# Side-chain changes in an antibody Fv against an Oxalobacter START domain protein

The starting design is an antibody Fv set against the Coenzyme Q-binding protein COQ10 START domain-containing protein from Oxalobacter. All structures and effects on binding are computed, not measured, and may be mistaken.

Target: MTIVHKSVVLSYSAEQMYALVENIEAYPSFLPWCDSVDVQRDNVNHTAVATISINFCGIRQSFSTCNVNVAPVSIQMRLVRGPFRKLDGRWIFTALNDRQCRVELHLAYEFSHFFLEKLIGPVFDIVTSSLVDSFCERAKKVYG

Starting design: VH: EVQLVESGGGLVKPGGSLKLSCAASGFISLTDAMSWVRQTPEKRLEWVAMILVLSGDTYYPDSVKGRFTISRDNAKNTLYLQMSSLRSEDTAMYYCARKDLITNDEYWGQGTLVTVSS VL: DIQMTQSPASQSASLGESVTITCLASQTVGDDLAWYQQKPGKSPQLLIYAASNLADGVPSRFSGSGSGTKFSFKISSLQAEDFVSYYCQQIYSEVPTFGGGTKLEIK

Predicted starting complex, target first:
């Protein structure tokens, strides 16, 4: 079981940061490891099924999550399909004031078996450890 | 098409050494694991070695650790099993196998027989 | 090491019948269980991976189920070519291990 917890305070509103993270369709344009995405949204229930295709140093893999969105507060992600036994994730956006928020990522995952962990683990560790920084850089580009 | 052809089996005395080869045809992916699996005269299947193509990391069960070494020659597309300190319980048909850890595509050779007997 | 207890060791059945083979793991292996067929004089061939997924080209009369420690493999509507040997394997741990095998014989 791998646990990732990242937290940062940013000079952007909770609404701004939520919108960046929830806009999964934009991920291939600014995440270099993200080859493509497929997002099927249910706007009545505020859920989405997202399939993310990774290409990192020639290693190609995809996984799917079911996301439950509570705008602009949280995005909860759980595994639908992929090389994992378990994958649970949550983004939390806490308004500190009208122009600042705290962005947290909580992620827990375990690969299906020992050899798959040895193959993909290093790649996925790099991807997950850089996520919050990548969205911080994206916010600067999108919002100034 | 991937094909795997083992060679190097034969008769050897206890305490002896033998090197098995597995010639692979076709493309070997970075996501492959290559293995040796043996089948005893009692028809039990036993995994005995694995190498990850990308990292070169190797893995062994305790029954052969320190006596068997798996290796690969990238230029020749060939997998090896160096066996030493052989025992009668090492008598088996030795298969070479390839598994893509992402797609689960799997290929086996036809085996090479190793007999350890006085 | 995780021990795999496969039963029965042998079973007789007639054409068109269904059979079920079981594997019990000494500790959890999640879903990381494979089923293999082995014809006489041939190497094993993968039938099912991750407990329940059919490998490419495998007829739909083969199926697998289970998770954790108890797994089942079923052949529906037995054909003449199905009367061969079958093995389970866990690949959850650093040391993959096989069940003892089941020889299926025609009545």
């Amino acid at each position: 079981m791998t646990i990732v917890h990242k937290s940062v305070v940013l000079s952007y509103s909770a609404e701004q940061m939520y919108a960046l993270v929830e806009n999964i369709e934009a991920y291939p344009s600014f995440l270099p490891w993200c080859d493509s995405v497929d997002v099927q949204r249910d706007n009545v229930n505020h859920t989405a099924v997202a399939t993310i295709s990774i290409n990192f140093c020639g290693i190609r893999q995809s996984f799917s999550t079911c996301n439950v969105n509570v705008a602009p507060v949280s995005i909860q992600m759980r595994l639908v399909r992929g090389p994992f036994r378990k994958l649970d994730g949550r983004w939390i956006f806490t308004a500190l004031n009208d122009r600042q928020c705290r962005v947290e990522l909580h992620l827990a995952y375990e690969f299906s078996h020992f050899f798959l962990e040895k193959l993909i683990g290093p790649v996925f560790d790099i991807v997950t450890s850089s996520l919050v920084d990548s969205f911080c850089e994206r916010a600067k580009k999108v919002y100034g | 098409e991937v094909q795997l052809v083992e060679s190097g089996g034969g008769l050897v005395k206890p305490g002896g050494s033998l090197k098995l080869s597995c010639a692979a045809s076709g493309f070997i992916s970075l996501t492959d694991a290559m293995s040796w699996v043996r089948q005893t005269p009692e028809k039990r299947l036993e995994w005995v070695a694995m190498i990850l193509v990308l990292s070169g990391d190797t893995y062994y069960p305790d029954s052969v650790k320190g006596r068997f070494t798996i290796s690969r020659d990238n230029a020749k597309n060939t997998l090896y099993l160096q066996m030493s300190s052989l025992r009668s319980e090492d008598t088996a048909m030795y298969y070479c196998a390839r598994k893509d850890l992402i797609t689960n595509d799997e290929y086996w050779g036809q085996g090479t027989l190793v007999t350890v007997s006085s | 090491d995780i021990q795999m207890t496969q039963s029965p060791a042998s079973q007789s059945a007639s054409l068109g019948e269904s059979v079920t083979i079981t594997c019990l793991a000494s500790q959890t292996v999640g879903d990381d269980l494979a089923w293999y067929q082995q014809k006489p004089g041939k190497s094993p061939q993968l039938l099912i991976y991750a407990a329940s997924n059919l490998a490419d080209g495998v007829p739909s009369r083969f199926s697998g189920s289970g998770s954790g420690t108890k797994f089942s493999f079923k052949i529906s509507s037995l054909q003449a070519e199905d009367f061969v040997s079958y093995y389970c394997q866990q690949i959850y741990s650093e040391v993959p291990t096989f069940g003892g095998g089941t020889k299926l014989e025609i009545k």

Residues are numbered sequentially along each chain, and antibody residues are labelled heavy or light. The heavy loops cover the target's helical F114, F115, L119 and I120, and reach strand residues I59 and Q61. The light loops meet R85, H113, F114 and F115. Each variant is compared with the incumbent, the best design so far.

## 1. Heavy I28→T + light G30→Y

Heavy I28 in CDR-H1 has no lasting target contact, while light G30 in CDR-L1 grazes the target's R85. The pair is predicted to stabilize the complex and becomes the incumbent. Light Y30 lies against R85, heavy L30 gains target G58, and light Y92 gains target H113. Heavy T28 makes no steady contact. An aromatic ring plausibly suits arginine, but neither change is tested alone.

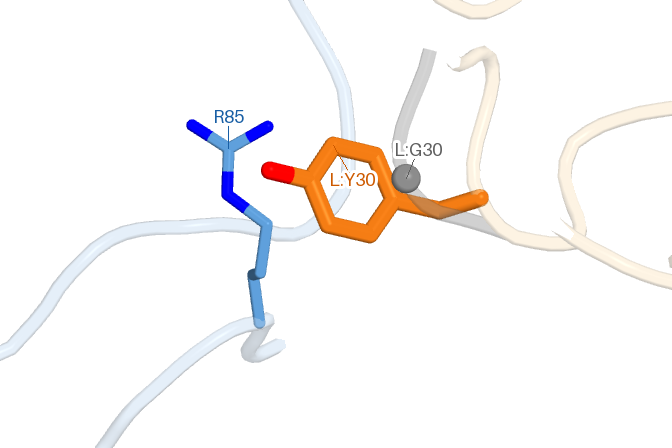
Light G30→Y beside target R85, with the old side chain gray, the new one orange and target residues blue. The close-ups each come from a single predicted structure, whose polar contacts are dashed; the text counts only contacts that most of the models share.

## 2. Light L33→V

Light L33 in CDR-L1 makes no steady contact with the target. Computed binding is essentially unchanged, and the incumbent stays. Valine is equally uninvolved, which probably explains the tolerance.

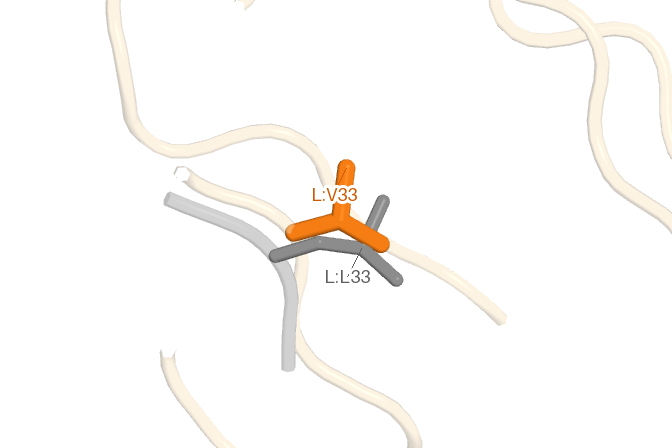
Light L33→V, with no target residue near enough to draw.

## 3. Heavy T31→V

Heavy T31 in CDR-H1 rests against target L119. With valine, the modelled interaction gets much weaker, so threonine stays. Valine keeps L119 and adds target I59, so the contacts do not explain the loss. The two side chains are similar in shape, suggesting that the hydroxyl matters.

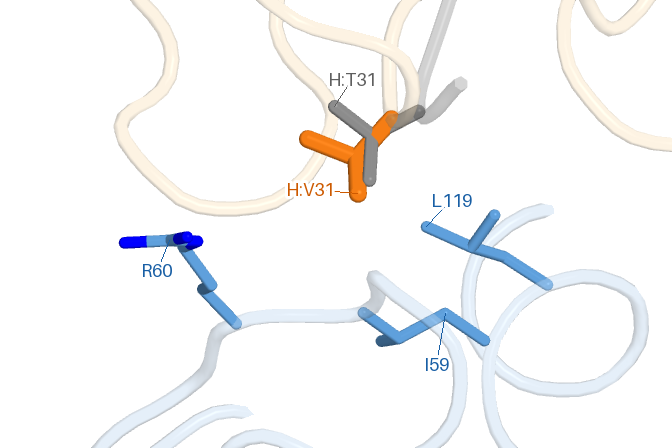
Heavy T31→V near target I59, R60 and L119.

## 4. Light Y92→S

Light Y92 in CDR-L3 touches target H113 and forms a backbone-to-backbone hydrogen bond with F114. The variant ranks about level and is not adopted. Serine preserves that bond and trades the H113 contact for a hydrogen bond to R85, perhaps an even exchange.

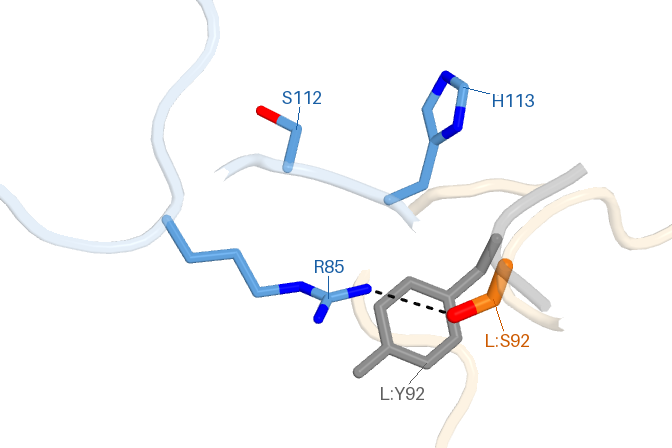
Light Y92→S with target R85, S112 and H113.

## 5. Heavy L54→A

Heavy L54 in CDR-H2 sits against target I59 and L119. Computed binding goes up, and alanine is carried forward. It only brushes those residues, while heavy L30 gains contact with I59. The smaller side chain may let the neighbouring loop settle against the target strand.

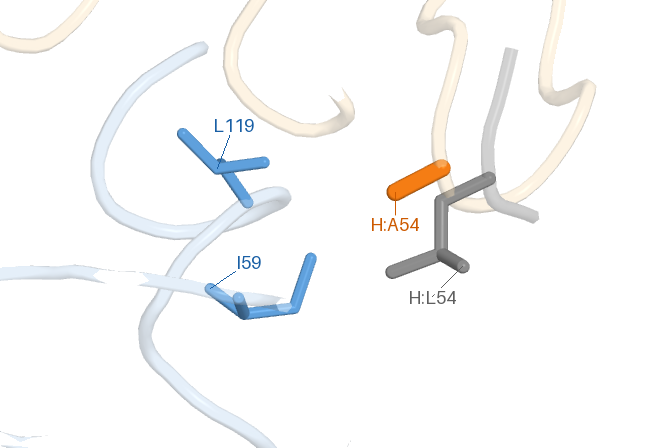
Heavy L54→A beside target I59 and L119.

## 6. Light E94→V

Light E94 in CDR-L3 lies against target F114. This change is predicted to destabilize the complex and is dropped. Valine still touches F114, leaving no obvious cause in the contacts. Glutamate may better suit a partly exposed position.

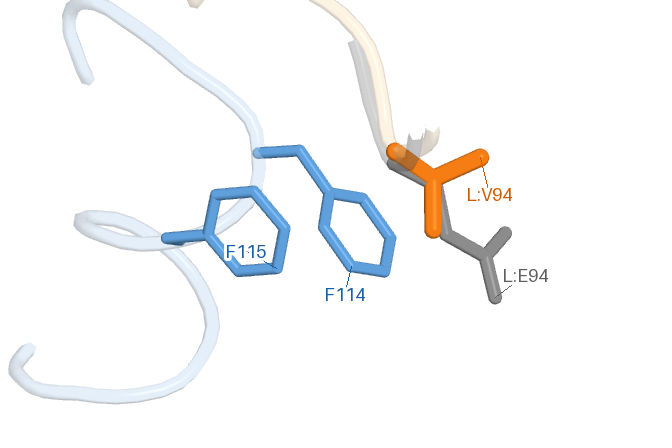
Light E94→V near target F114 and F115.

## 7. Heavy L101→E

Heavy L101 in CDR-H3 nestles against target F115 and L119. The variant ranks lower, and leucine remains. Glutamate makes only glancing contact with H113, F115, L116 and L119. A charged group is probably costly on this largely nonpolar surface.

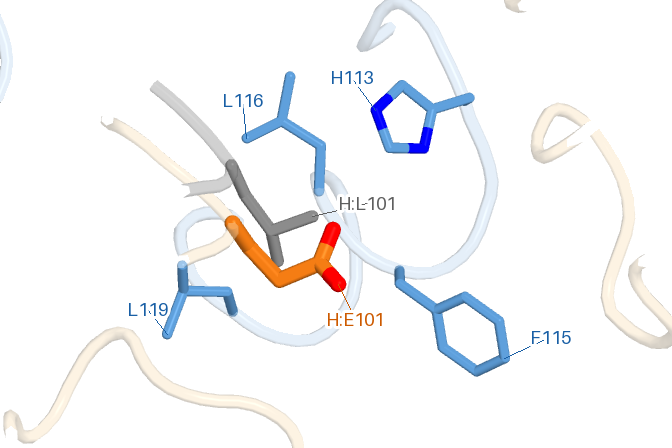
Heavy L101→E among target H113, F115, L116 and L119.

## 8. Heavy L30→A + heavy Y59→I

Heavy L30 in CDR-H1 covers target G58 and I59, and heavy Y59 in CDR-H2 meets target F114 and F115. Computed binding goes down sharply, so neither change is kept. Alanine merely skims G58, I59 and L119. Isoleucine retains both phenylalanines, and heavy D57 gains a salt bridge to target K118. Poorer packing at either position could be responsible.

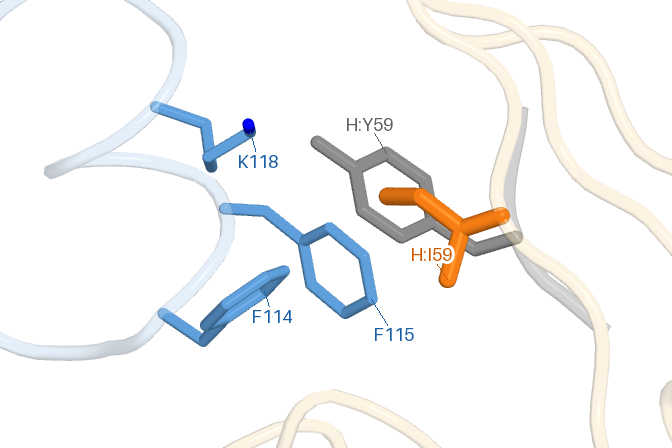
Heavy Y59→I with target F114, F115 and K118.

## 9. Heavy Y59→P

Heavy Y59, the partner of target F114 and F115, now changes alone. The variant ranks far below the incumbent and is discarded. Proline has no steady target contact, and heavy L30 loses target G58. Heavy L52 gains F115 and the heavy D57 salt bridge to K118 appears, evidently without compensating. Losing the aromatic ring is a likely cause, though proline may also distort the backbone.

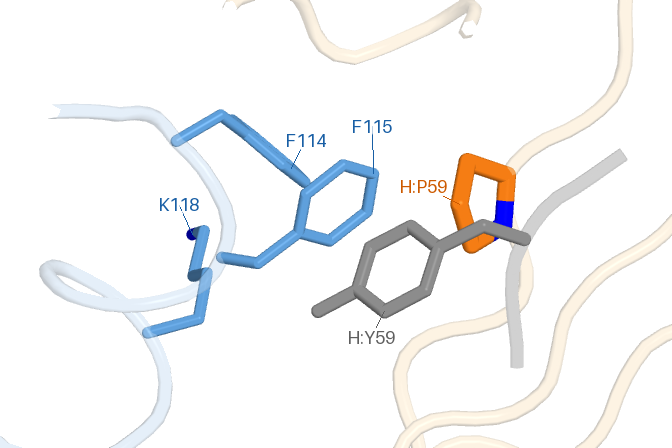
Heavy Y59→P near target F114, F115 and K118.

## 10. Heavy L52→Y + heavy I102→N

Heavy L52 in CDR-H2 touches target K118, while heavy I102 in CDR-H3 contacts Q61, L119 and I120. Together the changes are predicted to destabilize the complex severely, and the incumbent holds. The variant has no reliable modelled placement, so its contacts are unknown. Tyrosine might crowd the helix, or asparagine might sit poorly among nonpolar residues.

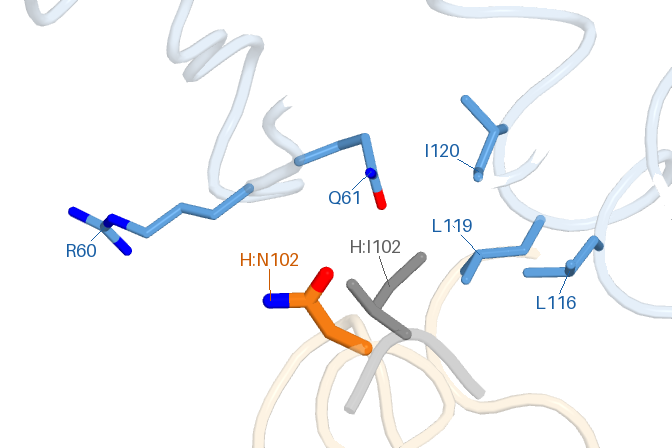
Heavy I102→N, laid onto the earlier design's pose, with target R60, Q61, L116, L119 and I120.

## 11. Heavy T31→S

Heavy T31, against target L119, is changed again. The modelled interaction is about as strong as before, and threonine is retained. Serine keeps the L119 contact. Taken with the valine variant, this suggests that the hydroxyl matters more than the methyl, although no hydrogen bond to the target is seen.

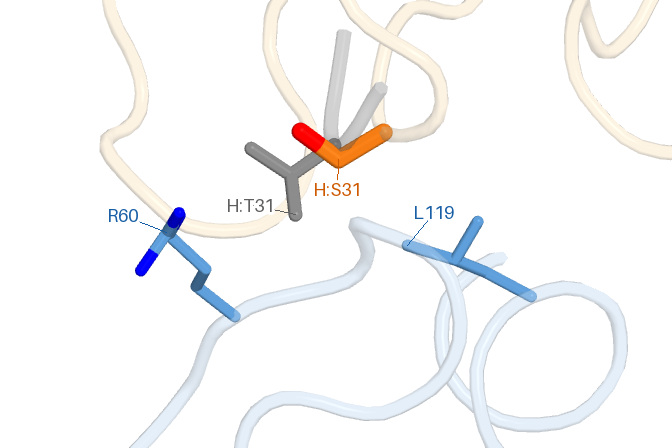
Heavy T31→S beside target R60 and L119.

## 12. Light Y30→D

Light Y30 leans on target R85. Computed binding goes down, and tyrosine stays. Aspartate keeps the contact and adds a salt bridge to R85, while target H113 loses light Y92 and gains light I91. An exposed ion pair may be worth less here than a broad aromatic face.

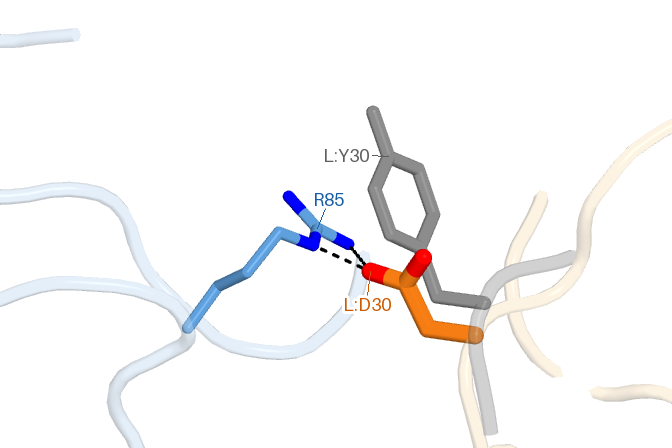
Light Y30→D next to target R85.

## 13. Heavy A54→F + light E94→W

Heavy A54 lightly touches target I59 and L119, and light E94 contacts target F114. The modelled interaction gets far weaker, and both changes are set aside. Phenylalanine reaches target C57 and I59, and tryptophan stays against F114. Earlier variants favor alanine and glutamate at these positions, so either large ring could be at fault.

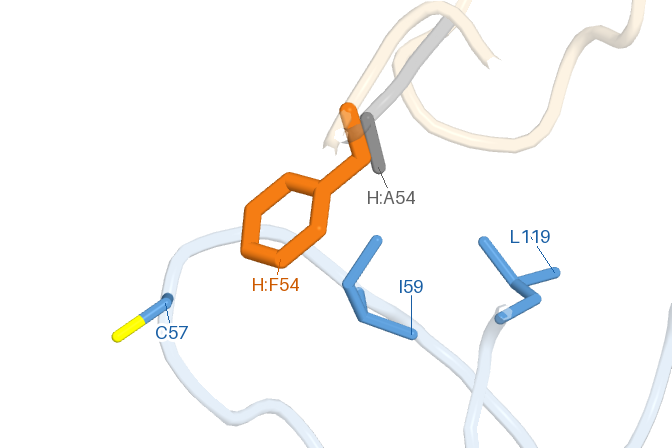
Heavy A54→F near target C57, I59 and L119.

## 14. Light D32→N

Light D32 in CDR-L1 forms a salt bridge with target R85 and touches H113. The variant ranks higher and becomes the incumbent. Asparagine gives up the salt bridge, keeps H113 and hydrogen-bonds to the backbone of target S112. Its neutral amide can donate a hydrogen bond and may be easier to bury than a carboxylate.

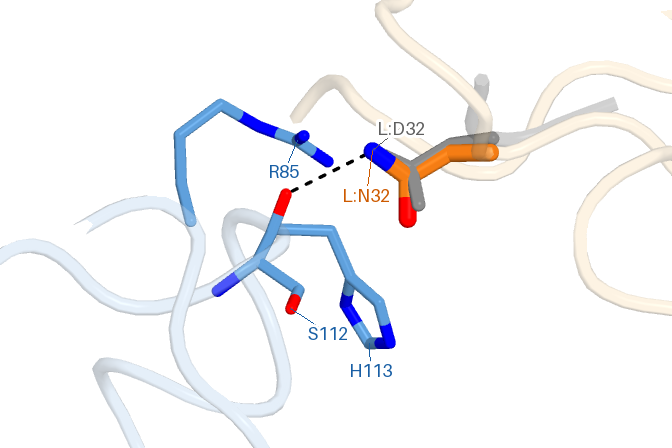
Light D32→N with target R85, S112 and H113.

## 15. Light Y30→D + light P96→M

Light Y30 contacts target R85, and light P96 in CDR-L3 meets target F115. The pair is predicted to destabilize the complex and is not kept. Aspartate again forms a salt bridge with R85, and methionine retains F115. Light Y92 shifts from H113 to R85, light I91 loses F115, and heavy L52 loses K118. Aspartate alone ranked lower earlier, so methionine's effect is unclear.

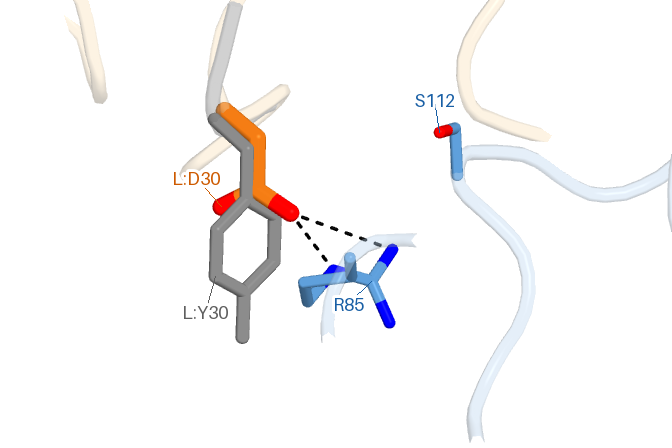
Light Y30→D near target R85 and S112.

## The best design and what the target favors

Variant 14 is the best overall and ranks far above the start, with a confidently modelled interface. It carries heavy I28→T + heavy L54→A + light G30→Y + light D32→N.

Final design: VH: EVQLVESGGGLVKPGGSLKLSCAASGFTSLTDAMSWVRQTPEKRLEWVAMILVASGDTYYPDSVKGRFTISRDNAKNTLYLQMSSLRSEDTAMYYCARKDLITNDEYWGQGTLVTVSS VL: DIQMTQSPASQSASLGESVTITCLASQTVYDNLAWYQQKPGKSPQLLIYAASNLADGVPSRFSGSGSGTKFSFKISSLQAEDFVSYYCQQIYSEVPTFGGGTKLEIK

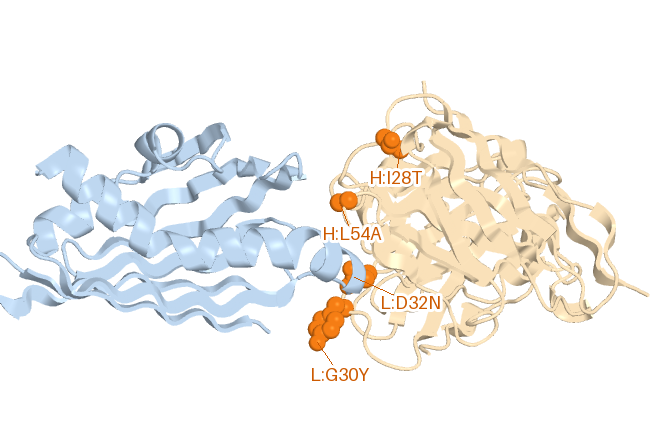
The final complex, with the target pale blue, the binder pale orange and side chains that differ from the start as orange spheres.

The predictions favor nonpolar cover for the target's F114, F115, L119 and I120, supplied chiefly by aromatic heavy Y59 and aliphatic heavy L101 and I102, with heavy M50, light I91 and light P96 around F115. Near target I59 and L119, they favor a small residue at heavy 54 and a small hydroxyl-bearing one at heavy 31, alongside heavy L30.

On the light chain, they favor tyrosine at 30 against target R85, asparagine at 32 for the S112 backbone, and glutamate at 94. Light 92 holds its backbone bond to target F114 with either tyrosine or serine.

They disfavor charge at heavy 101, proline at heavy 59, and valine at heavy 31 or light 94. Salt bridges to target R85 are not worth pursuing for their own sake, since neutral residues rank above aspartate at both light 30 and light 32.